Target, a thioredoxin family protein from Terriglobales: MKHLSTFASLALALTLTAIPTFRAQAQAPGRRHIYSETANPVADVNAAIAKAKAEHKRVLIDAGGDWCGDCQVLDIYFRQQPNEALLDKNFVVVHIYTDSELGVNKAAAAKYGIPINKGVPALSVLDGNGKIIHSQQTGEFNDMRHMDSPSVTEFLNHWKG

Starting binder, a 117-residue nanobody (VHH): EVQLVESGGGLVQTGGSLRLSCTASGSISSFYLMGWYRQVPGTQYELVAGIFDNGRTFYEDSVKGRFTISRDNAKNTLYLQMNSLKPEDTGMYYCAGWYLGSPDSSWGQGTQVTVSS

The predicted pose of the binder on its target:
């Protein structure tokens, strides 16, 4: 006498379904384009030095990126009066791109006295011979919540020569 | 990740007013900087107004005196009051937020503003 009871063994198969969680990341809209990711920073600075010499101006170097909120704010202040007029009259402005890890063009920026690793936007001022006259050392421009357009005006007036 | 949703866009006549709202899925106090971008057709995106975590504000010259940005951390909402609207203010308006010490930013999907002459 043999009772055939087929108990189906409940195999607990944890099927790891790798559900591809496509997280629909909201694509950031385009930012105002300020910094060229593809420009050659040394070539741009050399051209700016030659132009500054010919026009009796200084070179203002601004290192940062379009991704940088404080960089976007600085650009707004640069485009306000009297800052825009001061820039046009007294400076040749050069934008040096760096990435969010602060690694891209770091060596080129350091050549012109801009320690990108202390934060962005980072500024340096050169004369018409390419001599570093001013180099940002304290990161004051990467804290734009404590800067306003008149503070930028004071900086420009100080370094315009 | 905090998600941002804009509302309050629409059609308005020249000289009219609109109030845009940006509601966050979480605390907006984590943002170092919040702002409103717009894209006017045929132009690049502009940051037209912003507000820092300490309450300091800034504006593009084209909107200064007409637009007022504010934030309500208790309601997790950013506002843009737009007065004296002009046809050139027509565009898609986006709320954005930046985190302190991070390259990451949060963006909304946008709300359309149309100013008829």
């Amino acid at each position: 006498m043999k009772h055939l009871s087929t108990f189906a063994s409940l195999a607990l198969a944890l099927t790891l379904t790798a559900i591809p969680t496509f997280r629909a990341q909201a694509q950031a809209p385009g930012r105002r384009h300020i910094y060229s990711e593809t420009a050659n920073p040394v070539a741009d600075v050399n051209a700016a030095i030659a132009k500054a010499k010919a026009e009796h101006k200084r070179v203002l170097i601004d290192a940062g990126g379009d991704w940088c909120g404080d960089c976007q704010v600085l650009d707004i202040y640069f485009r306000q009066q009297p800052n825009e007029a001061l820039l046009d009259k007294n400076f040749v402005v050069v934008h040096i791109y760096t990435d969010s890890e602060l690694g891209v063009n770091k060596a080129a920026a350091a050549k012109y006295g801009i320690p990108i690793n202390k934060g962005v936007p980072a500024l340096s001022v050169l004369d018409g011979n390419g001599k570093i006259i001013h180099s940002q050392q304290t990161g004051e421009f990467n804290d734009m919540r404590h800067m306003d357009s008149p503070s930028v005006t004071e900086f420009l007036n100080h370094w315009k020569g | 990740e905090v998600q941002l949703v804009e509302s309050g866009g629409g059609l308005v006549q020249t000289g009219g007013s609109l109030r845009l709202s940006c509601t966050a899925s979480g605390s907006i106090s984590s943002f170092y900087l919040m702002g409103w971008y717009r894209q006017v057709p045929g132009t690049q995106y502009e940051l037209v107004a912003g507000i820092f975590d300490n309450g300091r504000t800034f504006y593009e010259d084209s909107v200064k005196g007409r637009f007022t940005i504010s934030r309500d951390n208790a309601k997790n909402t950013l506002y843009l009051q737009m007065n004296s609207l002009k046809p050139e203010d027509t565009g898609m308006y986006y709320c954005a937020g930046w985190y302190l010490g991070s390259p990451d930013s949060s963006w909304g999907q946008g709300t359309q503003v149309t100013v008829s002459s």

The site comprised the target's helical stretch from Gly69 to Arg79 and neighboring loops, including Ala28 to His33, Trp67, and Asn142 to Asp148. The nanobody met it with all three CDR loops and several framework residues. Numbering is sequential along each chain and follows no antibody scheme. All structures and binding outcomes here were computed, not measured.

Trial 1 made Tyr32Thr/Leu33Phe in CDR1, which the modeled complex suggested greatly loosened binding versus the starting design. Binder Tyr32 had hydrogen-bonded to target Asp70 and rested against it and Arg145, while Leu33 covered target Gly69. The variant could not be placed reliably, so its contacts were unknown. A shortened residue 32 or a crowded residue 33 could have been responsible.

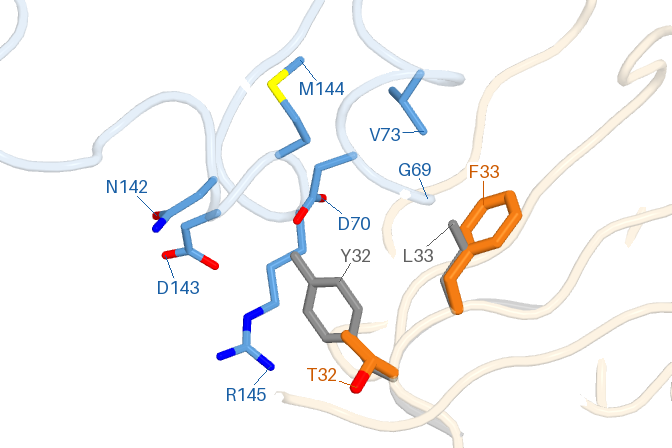
Tyr32Thr/Leu33Phe overlaid on the earlier pose near target Gly69, Asp70 and Arg145, with old side chains gray, new ones orange and target residues blue. Only one of the repeated predictions is pictured each time, with dashes for its possible hydrogen bonds; the discussion ignores those that don't recur across predictions.

In trial 2, Leu100Arg in CDR3 was beneficial for predicted binding and became the running best. The leucine had made no consistent contact, and the arginine lay near target Arg145. That pairing of positive charges did not explain the gain.

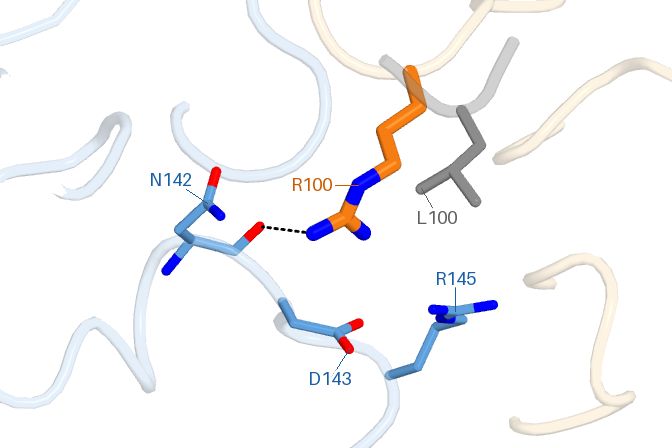
Leu100Arg near target Asn142, Asp143 and Arg145.

Trial 3 combined Phe58Val/Gly101Met: predicted binding improved, and both were carried forward. In CDR2, the smaller Val58 kept phenylalanine's contacts with Val73, Ile76 and Tyr77 on the target helix. In CDR3, Met101 reached target Trp67, Leu102 and Val120, where glycine had lacked a stable partner. An easier fit on the helix or the added hydrophobic contact may have helped.

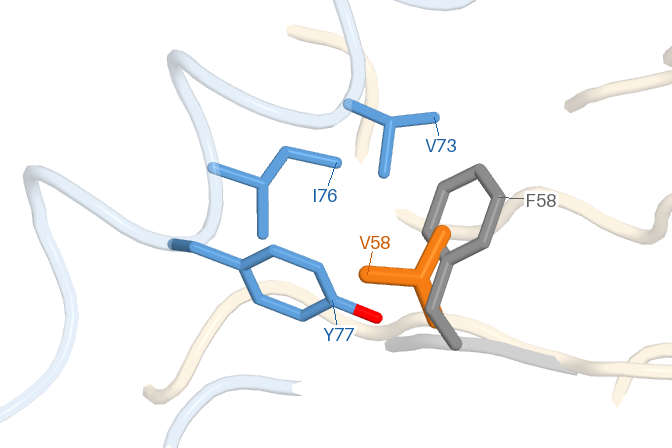
Phe58Val beside target Val73, Ile76 and Tyr77.

Trial 4 made Ser105Glu in CDR3, which, per the model, probably left recognition of the target about the same, and it was not kept. Serine's hydrogen bond to target Arg31 became a salt bridge, but binder Tyr37 and Trp98 lost contact with target Arg32 and Gly69, respectively, perhaps offsetting any gain.

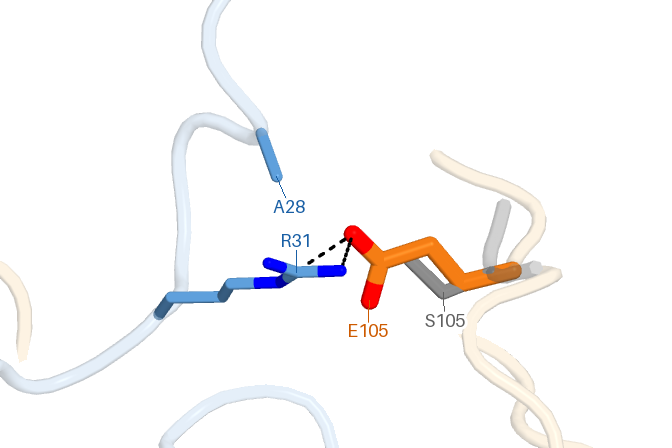
Ser105Glu near target Ala28 and Arg31.

Trial 5 made Met101Gly/Ser105Arg, which the modeled complex suggested tightened binding, giving a new running best. The substituted residues themselves lost contacts: Gly101 only grazed target Trp67 and Ser100, and Arg105 gave up serine's hydrogen bond to target Arg31. However, binder Asp104 gained a salt bridge to that arginine, Trp98 hydrogen-bonded to the backbone of target Trp67, and Asp61 to target Gln80. The benefit may have come indirectly, from CDR3 settling differently.

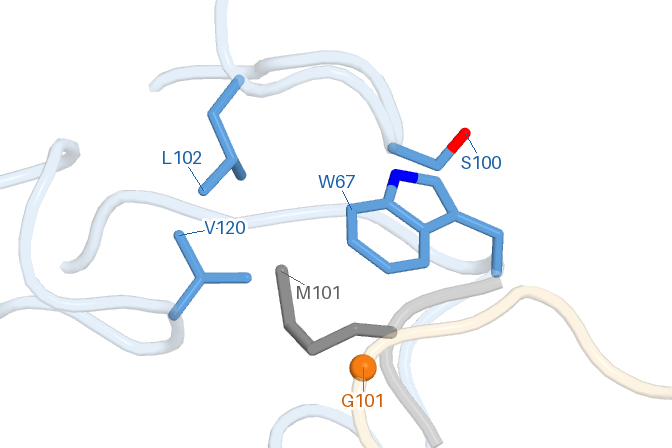
Met101Gly near target Trp67, Ser100, Leu102 and Val120.

In trial 6, Val58Phe/Arg100Glu was very harmful to predicted binding and was dropped. In the running best, binder Arg100 formed a salt bridge with target Asp143 and a hydrogen bond to the backbone of target Asn142. Glu100 traded these for a salt bridge with target Arg145, while Phe58 touched the same helix residues as valine. Matching Arg145's charge was apparently not enough, although the two substitutions' effects could not be separated.

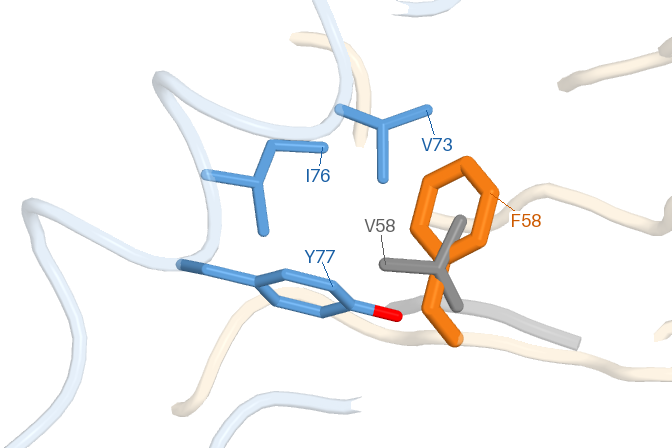
Val58Phe against target Val73, Ile76 and Tyr77.

Trial 7 combined Arg56Ile/Arg100Pro: predicted binding deteriorated, and neither was kept. Arg56 in CDR2 had hydrogen-bonded to the target backbone at Arg145, lain against Arg145 and Met147, and paired with Asp148. Isoleucine merely brushed Arg145, and Pro100 made no lasting contact. Removing both positive partners of this target loop's aspartates plausibly caused the decline.

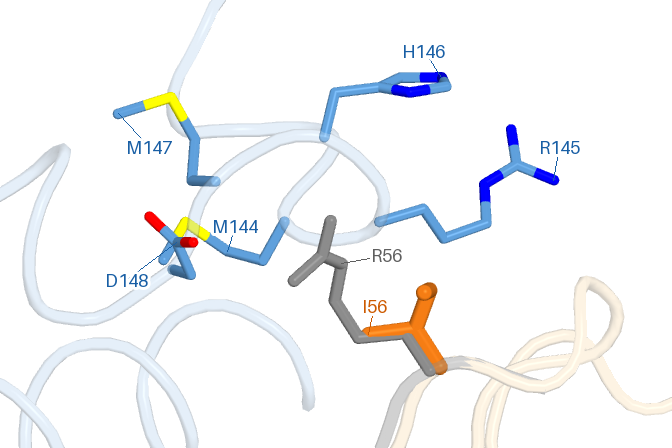
Arg56Ile beside the target loop from Met144 to Asp148.

Trial 8 made Leu33Asn/Gly101Gln, which, per the model, probably impaired recognition severely, so the running best stood. Gln101 gained hydrogen bonds to the target backbone at Val120 and Asn142, but polar Asn33 lost leucine's contact with target Gly69. The bonds from binder Trp98 to target Trp67 and from binder Asp104 to target Arg31 also disappeared. These losses seemingly outweighed the new bonds.

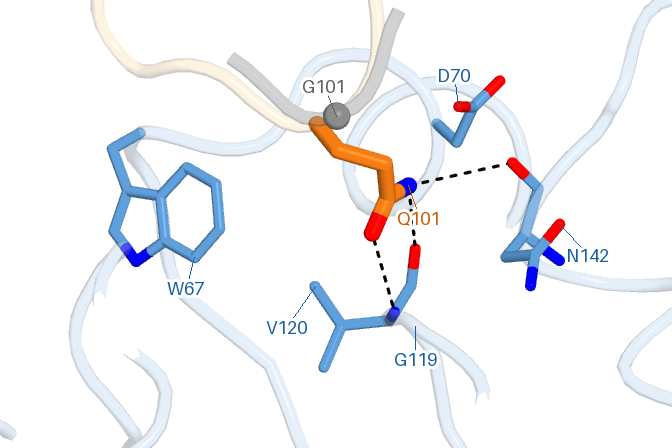
Gly101Gln among target Trp67, Asp70, Val120 and Asn142.

Trial 9 made Val58Phe/Asp104Tyr, which the modeled complex suggested loosened binding greatly, and it was discarded. Binder Asp104 had held target Arg31 in a salt bridge and shared a backbone-to-backbone hydrogen bond with target Trp67. Bulky, neutral tyrosine kept neither. Phe58 again met the same helix residues, so the contacts pointed toward position 104 without clearing phenylalanine.

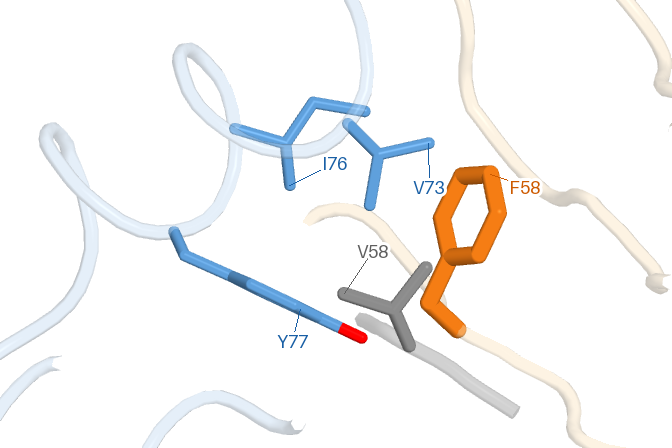
Val58Phe with target Val73, Ile76 and Tyr77.

In trial 10, Leu33Ile/Asn54Gln was strongly detrimental to predicted binding and was not retained. Ile33 still touched target Gly69. In CDR2, the longer Gln54 stayed against target Arg145 but lost asparagine's hydrogen bond to its backbone, and binder Arg56 lost its salt bridge to target Asp148. Both substitutions preserved chemical character, suggesting that exact shape mattered at one or both positions.

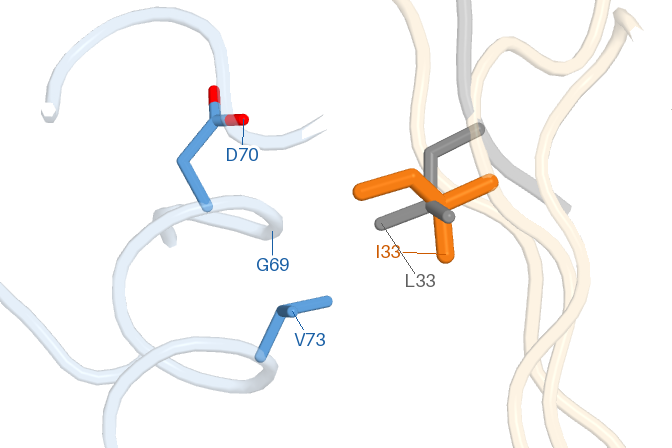
Leu33Ile near target Gly69, Asp70 and Val73.

Trial 11 combined Leu33Glu/Pro103Thr: predicted binding deteriorated sharply, leaving the running best unchanged. Glu33 only skimmed target Gly69, Asp70 and Val73, and its charge may have been unwelcome beside that aspartate. Pro103 in CDR3 had sat against target Trp67 and Ser100, whereas threonine scarcely reached the latter. Binder Asp104 also lost its backbone bond to Trp67, perhaps because proline had stiffened the loop.

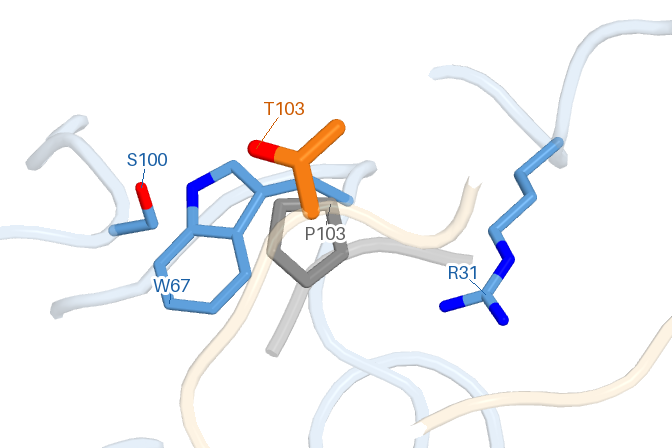
Pro103Thr near target Arg31, Trp67 and Ser100.

Trial 12 made Pro103Ile/Asp104Glu, which, per the model, probably impaired recognition, and it was set aside. Ile103 retained contact with target Trp67 but not Ser100. Glu104 lost aspartate's contacts despite carrying the same charge, hinting that length or loop shape mattered. Binder Arg100 also switched its salt bridge from target Asp143 to Asp70.

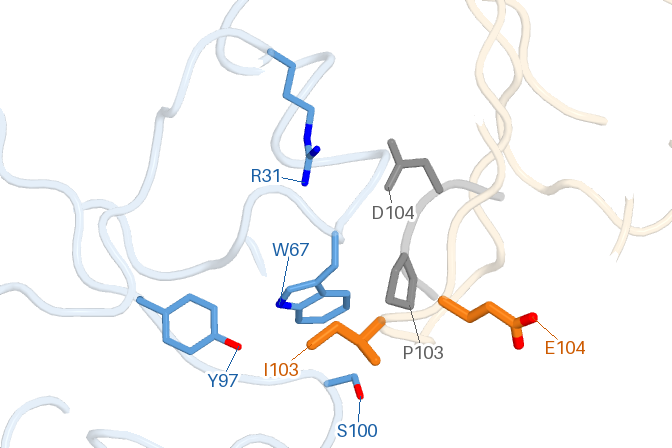
Pro103Ile/Asp104Glu near target Arg31, Trp67, Tyr97 and Ser100.

Trial 13 made Arg100Leu alone, which the modeled complex suggested loosened binding, so arginine stayed. Leucine could supply neither the salt bridge to target Asp143 nor the hydrogen bond to the backbone of target Asn142. Together with trial 2, this implied that arginine's interactions outweighed any repulsion from target Arg145.

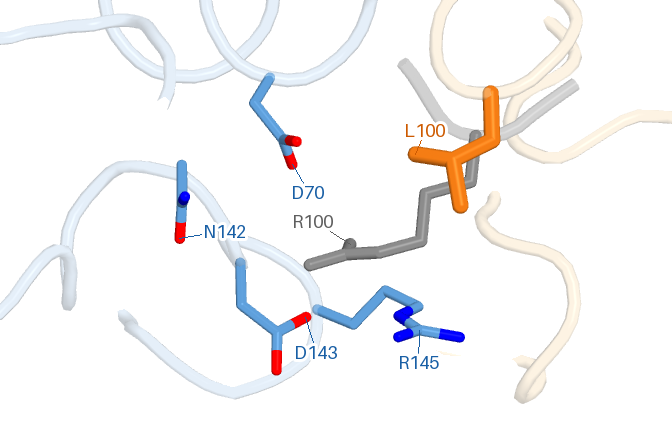
Arg100Leu near target Asp70, Asn142, Asp143 and Arg145.

In trial 14, Asn54Asp/Asp104Pro was harmful to predicted binding and was dropped. Asp54 touched target Arg145 without forming a salt bridge, and the hydrogen bond to its backbone vanished, plausibly because aspartate lacks asparagine's amide donor. Pro104 rested against target Arg31 and Trp67 but lost both the salt bridge and the backbone bond, consistent with its lack of charge and amide hydrogen.

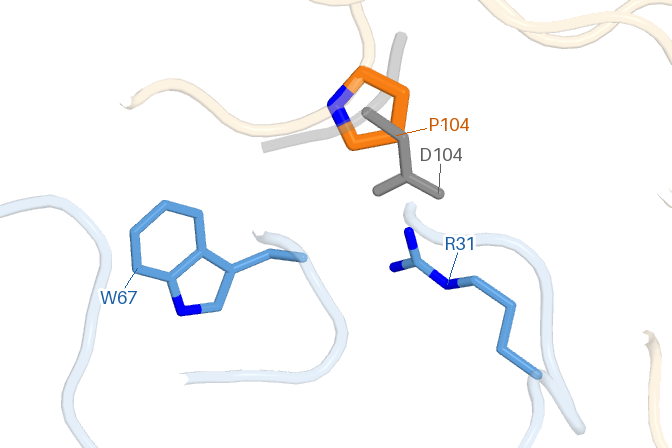
Asp104Pro beside target Arg31 and Trp67.

Trial 15 made Asp104Gly alone: predicted binding deteriorated, and aspartate stayed. Glycine kept no stable contact with target Arg31 or Trp67, and binder Arg56 lost its salt bridge to target Asp148. This isolated the value of Asp104, which likely anchored CDR3 through both charge and backbone placement.

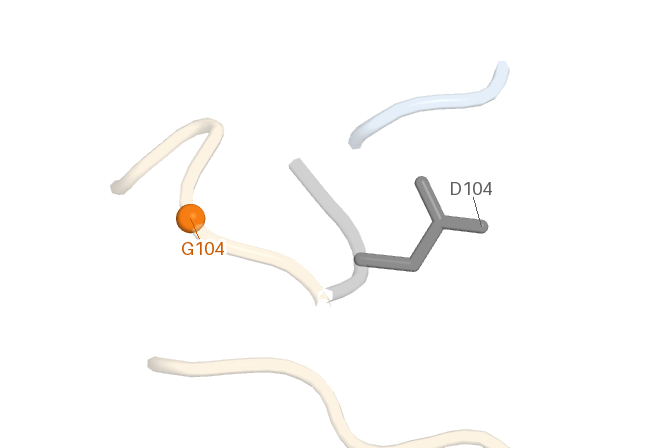
Asp104Gly, with the earlier binder overlaid on the new pose and no target residue near enough to draw.

The overall best design came from trial 5: EVQLVESGGGLVQTGGSLRLSCTASGSISSFYLMGWYRQVPGTQYELVAGIFDNGRTVYEDSVKGRFTISRDNAKNTLYLQMNSLKPEDTGMYYCAGWYRGSPDRSWGQGTQVTVSS

It carried Phe58Val/Leu100Arg/Ser105Arg, with position 101 back at glycine. Its interface was modeled confidently, and its predicted binding was far better than the starting design's.

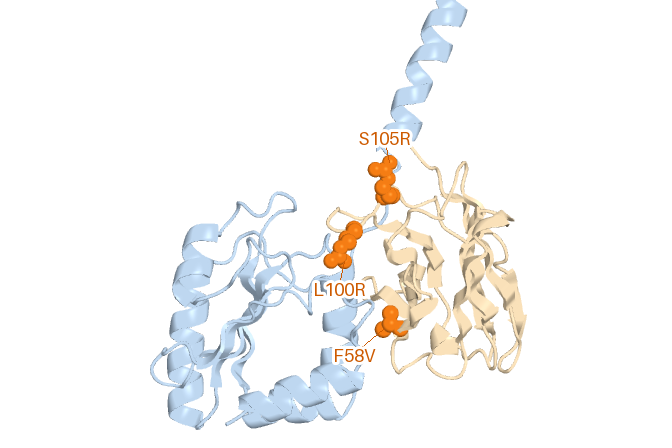
The final complex, with the target pale blue, the binder pale orange and the Phe58Val/Leu100Arg/Ser105Arg side chains as orange spheres.

The predictions favored, most clearly, arginine at binder position 100 for target Asn142 and Asp143, and aspartate at 104 for target Arg31 and Trp67. Single substitutions supported both. Paired substitutions, less conclusively, favored binder Val58 on the hydrophobic helix patch, Tyr32 and Leu33 over target Asp70 and Gly69, Asn54 and Arg56 as hydrogen-bond donors to the backbone of target Arg145, and Pro103 against target Trp67. Binder Gly101 and Arg105 were favored together despite little direct contact. The predictions argued against removing the charges at 100 and 104 and, more tentatively, against replacing Leu33, restoring phenylalanine at 58, or giving up hydrogen bonds to the target backbone, even through conservative substitutions.